An aspartate, its negative charge set on a helix, marks this site on a YCII-related domain-containing protein from Spirosomataceae. The site continues across nonpolar helical residues and a loop to a strand. The binder is a nanobody. All structures and outcomes here are computed, and none has been measured in the laboratory.

Target sequence: MTQYAIIANDATDENALERRTAARTEHLENIKKLKASDNFIKAAAMLNDNGDMCGSIMLMQFEDRAAFDQYLASEAYVTQNVWGEIKVQEVKVAPI

Starting nanobody: EVQLVESGGGLVQAGGSLRLSCVASGITLGSLAMAWYRQPPGNERDWVATIIGGYTFYADSVKGRFTVSRDNAKNTLYLQMNSLEPEDTATYYCWDATNKIWGQGTLVTVSS

In silico complex, binder last:
């Protein structure tokens, strides 16, 4: 499998945190499915100085880029406009 | 039925530009995940660029030179290729990640 890091900052409009809160249940449900199919490695929410969630860091793995793009198109934080800026990087996760 | 038809390939000198088009029928391109791939002569298909909603992603080898975009009114995906190099010589394919459909490809030849 090929491993990918997602580093995403949430949108910066006043409603972005509300959208994240509304989408979070679907996001976590999809992660549980991805974990069952061995596509999910780890994730964390980014926090701002006030302790509010303002982004995501995700480690994922898929057979190829096409499979990753299928996942990303269905990601709740994409379809519900939670993320504003998304960076994707191919990675090698240390086996520890 | 879904079809993707690429066009705009041809012969161009190094340093030149081309714009590829991929016209979709049987689907609306809207928020679909669409991509460009290329197959150099005698090699496997390599990922070039992806567009998902308003987000674009590029392979390192084309970043800064190629731009993927779409025109929903024309149901068309584009690849603008600037500063072309001989290593960009390939058949370029449009890919619909949602329906798992390839176009038939358009040949780009970059001469030195």
């Amino acid at each position: 499998m090929t491993q990918y890091a997602i580093i995403a900052n949430d949108a910066t409009d006043e409603n972005a945190l509300e959208r994240r809160t509304a989408a979070r249940t679907e996001h976590l449900e999809n992660i549980k499915k991805l974990k069952a199919s061995d596509n999910f490695i780890k994730a964390a929410a980014m926090l701002n100085d006030n302790g509010d969630m303002c982004g995501s860091i995700m480690l994922m793995q898929f057979e190829d880029r096409a499979a990753f793009d299928q996942y990303l198109a269905s990601e709740a934080y994409v379809t519900q406009n939670v993320w504003g800026e998304i960076k994707v990087q191919e990675v090698k996760v240390a086996p520890i | 039925e879904v079809q993707l038809v690429e066009s705009g390939g041809g012969l161009v000198q190094a340093g030149g530009s081309l714009r590829l088009s991929c016209v979709a029928s049987g689907i609306t391109l809207g928020s679909l995940a669409m991509a460009w791939y290329r197959q150099p002569p005698g090699n496997e298909r390599d990922w070039v660029a992806t567009i998902i909603g308003g987000y674009t992603f590029y392979a390192d080898s084309v970043k800064g030179r190629f731009t993927v975009s779409r025109d929903n009114a024309k149901n068309t995906l584009y690849l603008q290729m600037n500063s072309l190099e001989p290593e960009d010589t390939a058949t370029y394919y449009c890919w619909d990640a949602t329906n798992k459909i390839w176009g038939q490809g358009t040949l780009v030849t970059v001469s030195s």

Numbering runs sequentially along each chain, without an antibody scheme. At the start, the binder's CDR2 loop places Thr50 against target Asp69, Ile52 against target Leu72 and Ala73, and Tyr55 and Phe57 against target Ile86. Each variant edits the baseline, meaning the best nanobody so far.

## Variant 1: position 53

How would glycine 53 to lysine change the interaction? It is predicted to strengthen it greatly. Glycine has no lasting contact, whereas lysine reaches from CDR2 to hydrogen-bond with the target's Asn81 and Val78 backbone. Its long, amine-tipped side chain probably supplies a new anchor. Lys53 joins the baseline.

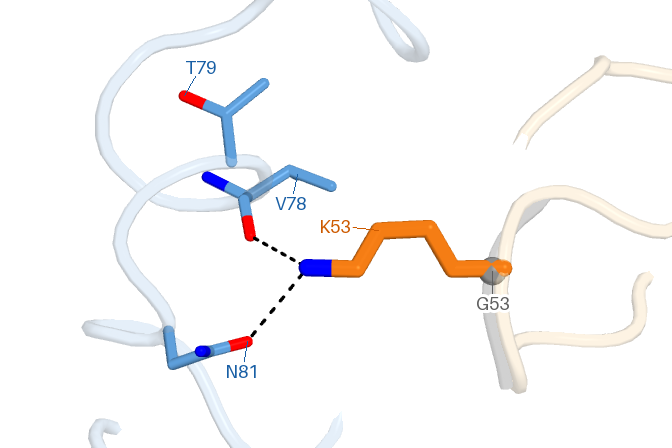
Glycine 53 (gray) to lysine (orange), with target Val78, Thr79 and Asn81 in blue. The close-ups each come from a single predicted structure, whose polar contacts are dashed; a bond that most other predictions lack is treated as absent in the text.

## Variant 2: position 55

Does tyrosine 55 to valine send binding up, down or nowhere? Down, by prediction. Valine still rests on target Ile86 but loses tyrosine's hydrogen bond to the backbone of target Trp83. Either the missing bond or the missing ring could be responsible.

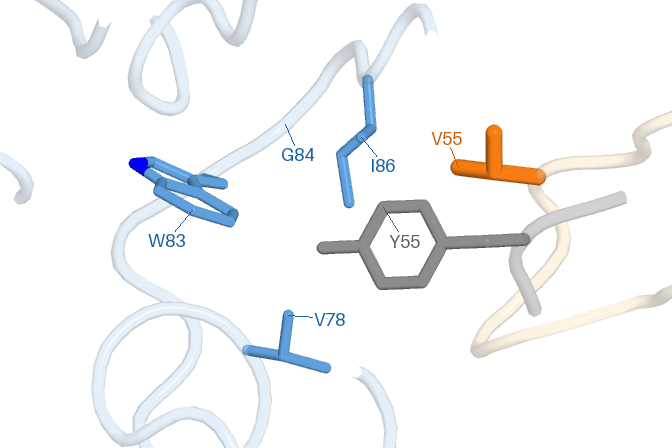
Tyrosine 55 to valine, with target Trp83, Gly84 and Ile86.

## Variant 3: position 50

With threonine 50 to aspartate, would the binder hold more firmly? No, far less firmly in the model. Threonine lies against target Asp69 and hydrogen-bonds to it. Aspartate forms a salt bridge with target Arg65 but brings a negative charge close to Asp69. Repulsion and the lost bond likely outweigh the bridge.

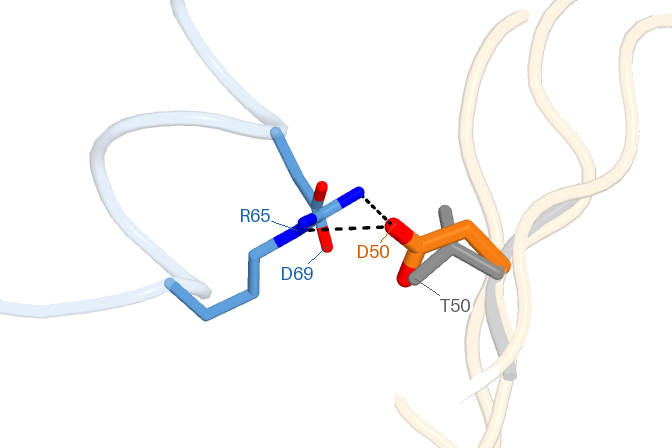
Threonine 50 to aspartate, with target Arg65 and Asp69.

## Variant 4: positions 50 and 97

Weaker or stronger: threonine 50 to asparagine with alanine 97 to leucine? Much weaker, as computed. Asparagine keeps a hydrogen bond to target Asp69 without threonine's close fit. In CDR3, Leu97 leans on that aspartate, and Ala97's backbone bond to target Gln70 is gone. Binder Lys53 adds a bond to the target's Thr79 backbone. This pair alone cannot assign blame.

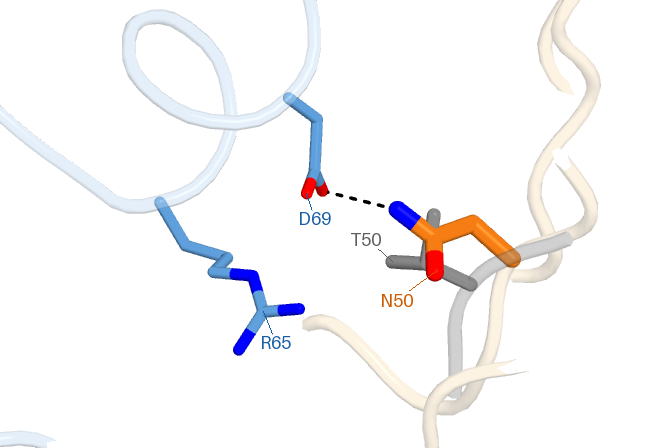
Threonine 50 to asparagine, with target Arg65 and Asp69.

## Variant 5: position 55

Is binding better after tyrosine 55 to alanine? No, it is predicted to be worse. Alanine loses the bond to the target's Trp83 backbone and only grazes target Ile86. A methyl group seems too small to cover the strand.

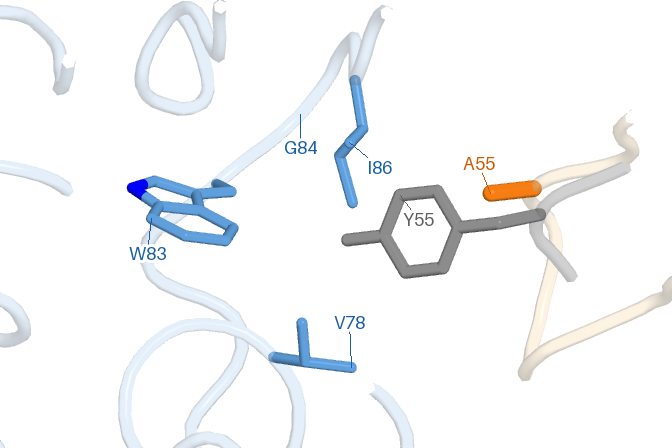
Tyrosine 55 to alanine, with target Trp83, Gly84 and Ile86.

## Variant 6: position 50

Would threonine 50 to lysine be a gain or a loss? A large predicted loss. A positive charge might seem a good replacement for threonine's hydrogen bond to target Asp69, but the modelled complex is too uncertain for its contacts to explain the result.

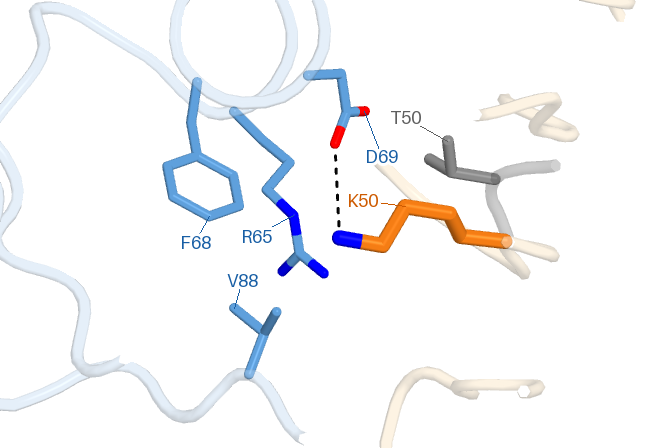
Threonine 50 to lysine, with target Arg65, Phe68, Asp69 and Val88.

## Variant 7: positions 33 and 52

How would alanine 33 to serine with isoleucine 52 to valine change the interaction? They are expected to weaken it sharply. In CDR1, Ser33 settles on target Ala73, which alanine only brushes. Of isoleucine's target partners, Asp69, Leu72 and Ala73, the shorter valine keeps just Leu72.

Binder Tyr55 also loses its bond to target Trp83, and binder Phe57 leaves target Leu72, although binder Leu32 and Tyr37 gain contacts. The pair may unsettle CDR2, but neither edit is isolated.

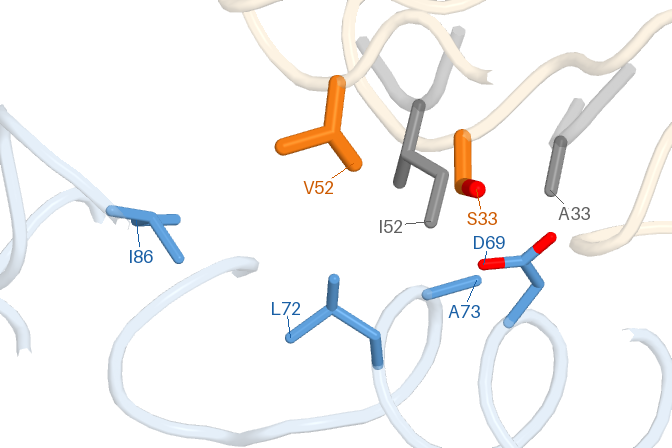
Isoleucine 52 to valine and alanine 33 to serine, with target Asp69, Leu72 and Ala73.

## Variant 8: position 55

Up, down or flat: where does tyrosine 55 to phenylalanine take binding? Up, in the prediction. Removing the hydroxyl gives up the bond to target Trp83, yet the ring now lies along target Gly84 and Glu85 as well as Ile86. This suggests that valine and alanine suffer mainly from lacking the ring. Phe55 is carried forward.

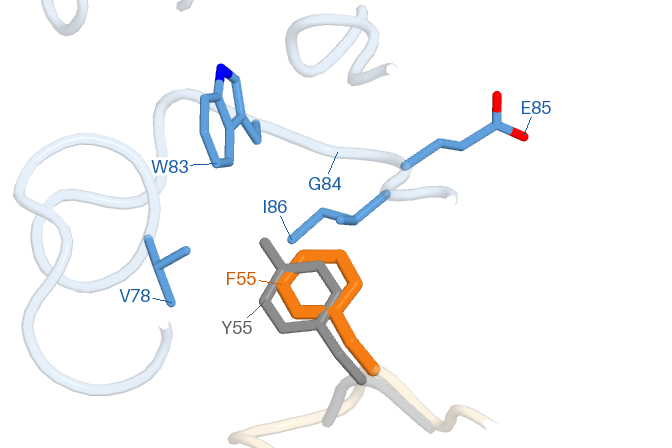
Tyrosine 55 to phenylalanine, with target Trp83, Gly84, Glu85 and Ile86.

## Variant 9: position 55

Would phenylalanine 55 to isoleucine give a firmer hold? No, the computed hold is far looser. Isoleucine retains target Ile86 but leaves Gly84 and Glu85. Being nonpolar is apparently not enough: a flat ring can lie over the backbone at a glycine more readily than a branched chain.

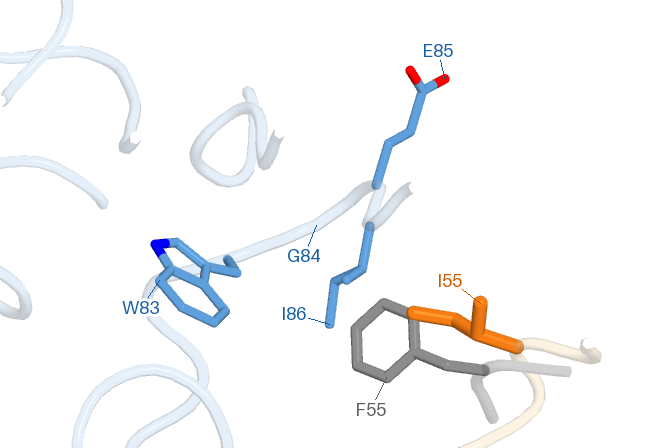
Phenylalanine 55 to isoleucine, with target Gly84, Glu85 and Ile86.

## Variant 10: position 50

Weaker or stronger: threonine 50 to asparagine alone? Much weaker, by prediction. Again the hydrogen bond to target Asp69 survives while the packing disappears, now without any edit at binder position 97. Threonine's compact shape seems to matter alongside its hydroxyl.

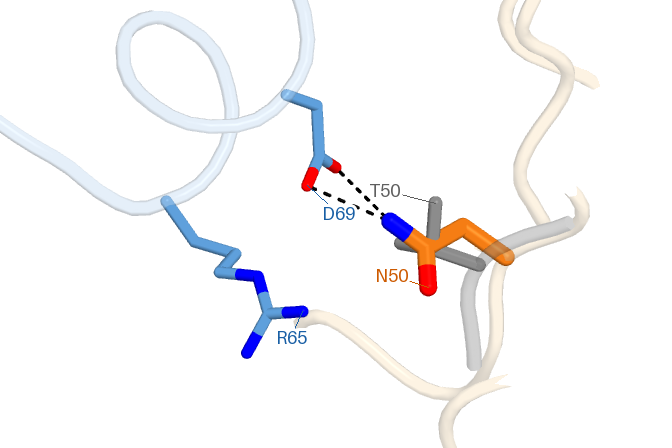
Threonine 50 to asparagine, with target Arg65 and Asp69.

## Variant 11: position 98

Is binding better after threonine 98 to valine? No, predicted binding is about unchanged. Neither of these similarly shaped residues makes lasting contact with the target from this CDR3 position. The baseline keeps threonine.

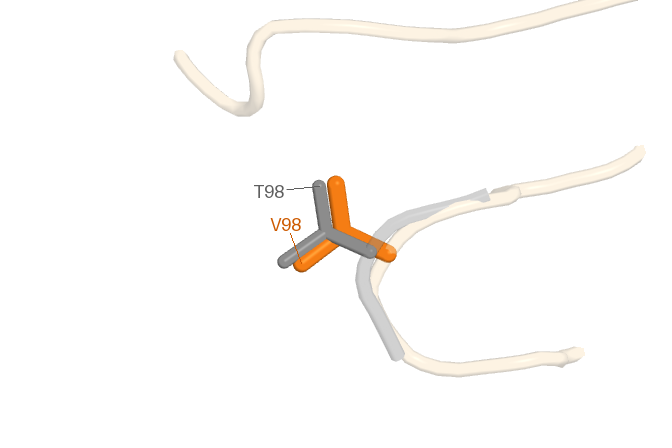
Threonine 98 to valine, with no target residue near enough to draw.

## Variant 12: positions 50 and 57

Would threonine 50 to proline with phenylalanine 57 to tryptophan be a gain or a loss? A large computed loss. Proline touches target Asp69 but cannot donate a hydrogen bond. Tryptophan keeps phenylalanine's contacts with target Leu72, Ile86 and Val88 and adds a bond to the Ile86 backbone. Binder Ala33, Tyr37 and Ala97 also gain contacts. Earlier results make losing Thr50 the likelier cause, though tryptophan's own effect is unknown.

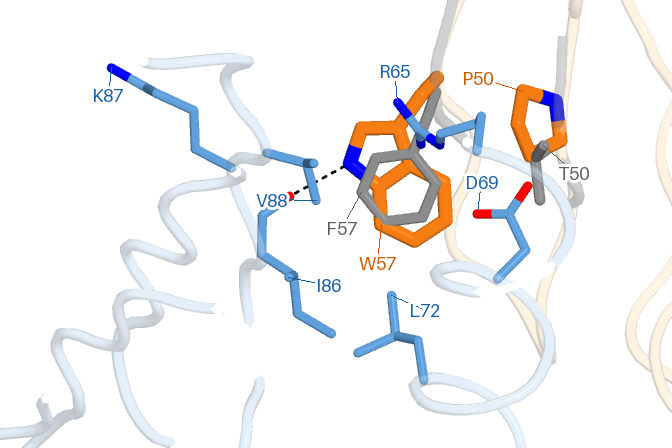
Phenylalanine 57 to tryptophan and threonine 50 to proline, with target Asp69, Leu72, Ile86 and Val88.

## Variant 13: positions 98 and 100

How would threonine 98 to valine with lysine 100 to aspartate change the interaction? They are predicted to strengthen it. Binder position 98 still has no stable contact. In CDR3, Lys100 rests on target Gln70, whereas aspartate scarcely reaches it and binder Trp95 now meets it.

Since the valine alone changes little, the gain probably comes from the edit at 100 or from the combination, perhaps by making room for Trp95. Both edits enter the baseline.

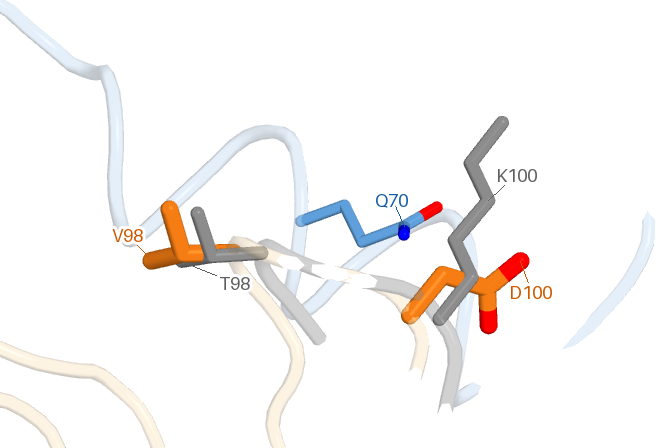
Lysine 100 to aspartate and threonine 98 to valine, with target Gln70.

## Variant 14: position 33

Up, down or flat: what does alanine 33 to tyrosine do to binding? Down, as modelled. Tyrosine presses on target Ala73, which alanine only skims, and binder Trp95 gains contact with target Asp69. Added contacts do not explain a decline, though the ring may crowd the helix.

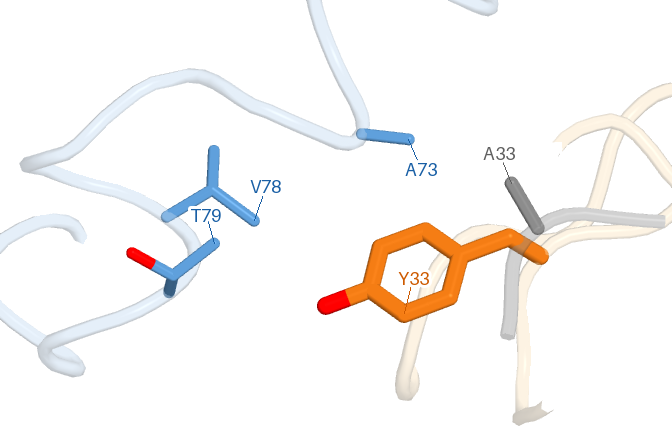
Alanine 33 to tyrosine, with target Ala73, Val78 and Thr79.

## Variant 15: positions 52 and 55

With isoleucine 52 to leucine and phenylalanine 55 to alanine, would the binder hold more firmly? No, less firmly, by prediction. Leucine extends beyond target Leu72 to Ala73 and Val78, while alanine gives up the ring's contacts along the strand. Binder Phe57 gains target Lys87, and binder Lys53 stops resting on target Val78. Losing the ring plausibly costs most, but leucine is untested alone.

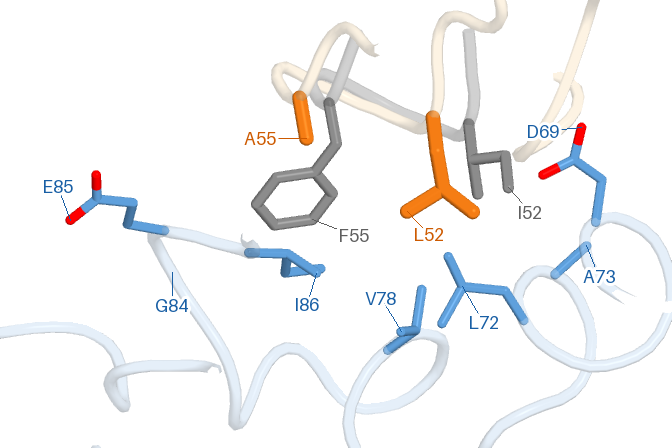
Isoleucine 52 to leucine and phenylalanine 55 to alanine, with target Leu72, Ala73, Val78 and Gly84 through Ile86.

## Variant 16: position 100

Weaker or stronger: the binder with aspartate 100 to threonine? Neither, as computed. Threonine hydrogen-bonds to target Gln70, which aspartate hardly meets, without evident benefit. The earlier gain may therefore owe more to removing lysine than to adding negative charge. Asp100 stays.

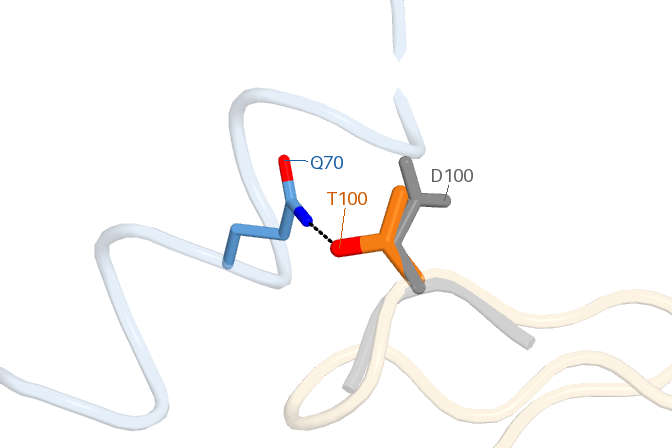
Aspartate 100 to threonine, with target Gln70.

## Variant 17: position 33

Is binding better after alanine 33 to isoleucine? No, it is predicted to be far worse. Alanine's glancing contact with target Ala73 becomes packing against both Ala73 and Asp69. As with tyrosine, bulk seems unwelcome, and branching near the backbone may make it harder to accommodate.

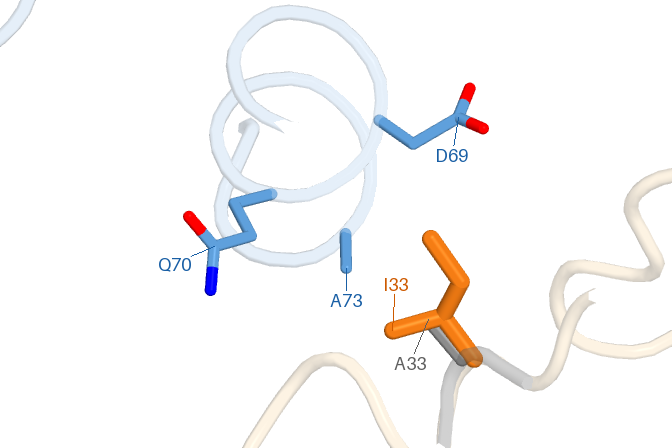
Alanine 33 to isoleucine, with target Asp69, Gln70 and Ala73.

## What the predictions favor

The best design overall is variant 13: EVQLVESGGGLVQAGGSLRLSCVASGITLGSLAMAWYRQPPGNERDWVATIIKGFTFYADSVKGRFTVSRDNAKNTLYLQMNSLEPEDTATYYCWDAVNDIWGQGTLVTVSS

It carries glycine 53 to lysine, tyrosine 55 to phenylalanine, threonine 98 to valine and lysine 100 to aspartate. Its predicted binding is far better than the starting nanobody's, and its interface is modelled with confidence.

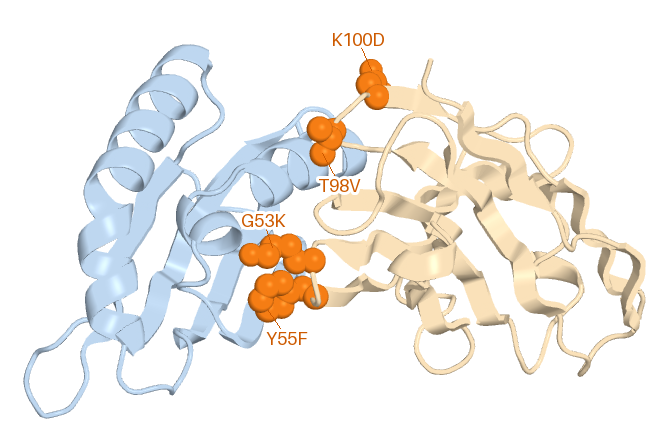
The final complex, with the target pale blue, the binder pale orange and the changed side chains as orange spheres.

CDR2 carries much of the interface. The predictions favor threonine at 50, both bonding to and fitting against target Asp69; lysine at 53, reaching target Val78 and Asn81; and phenylalanine at 55, covering target Gly84 through Ile86. The binder's nonpolar Ile52 and Phe57 meet target Leu72, while its framework Tyr37 and Trp47 and CDR3 Trp95 and Ala97 line the helix, though none of these is tested alone.

At binder position 100, aspartate or threonine appears preferable to lysine. The predictions discourage replacing Thr50, removing the ring at 55 or adding bulk at 33, even when the edit brings new contacts.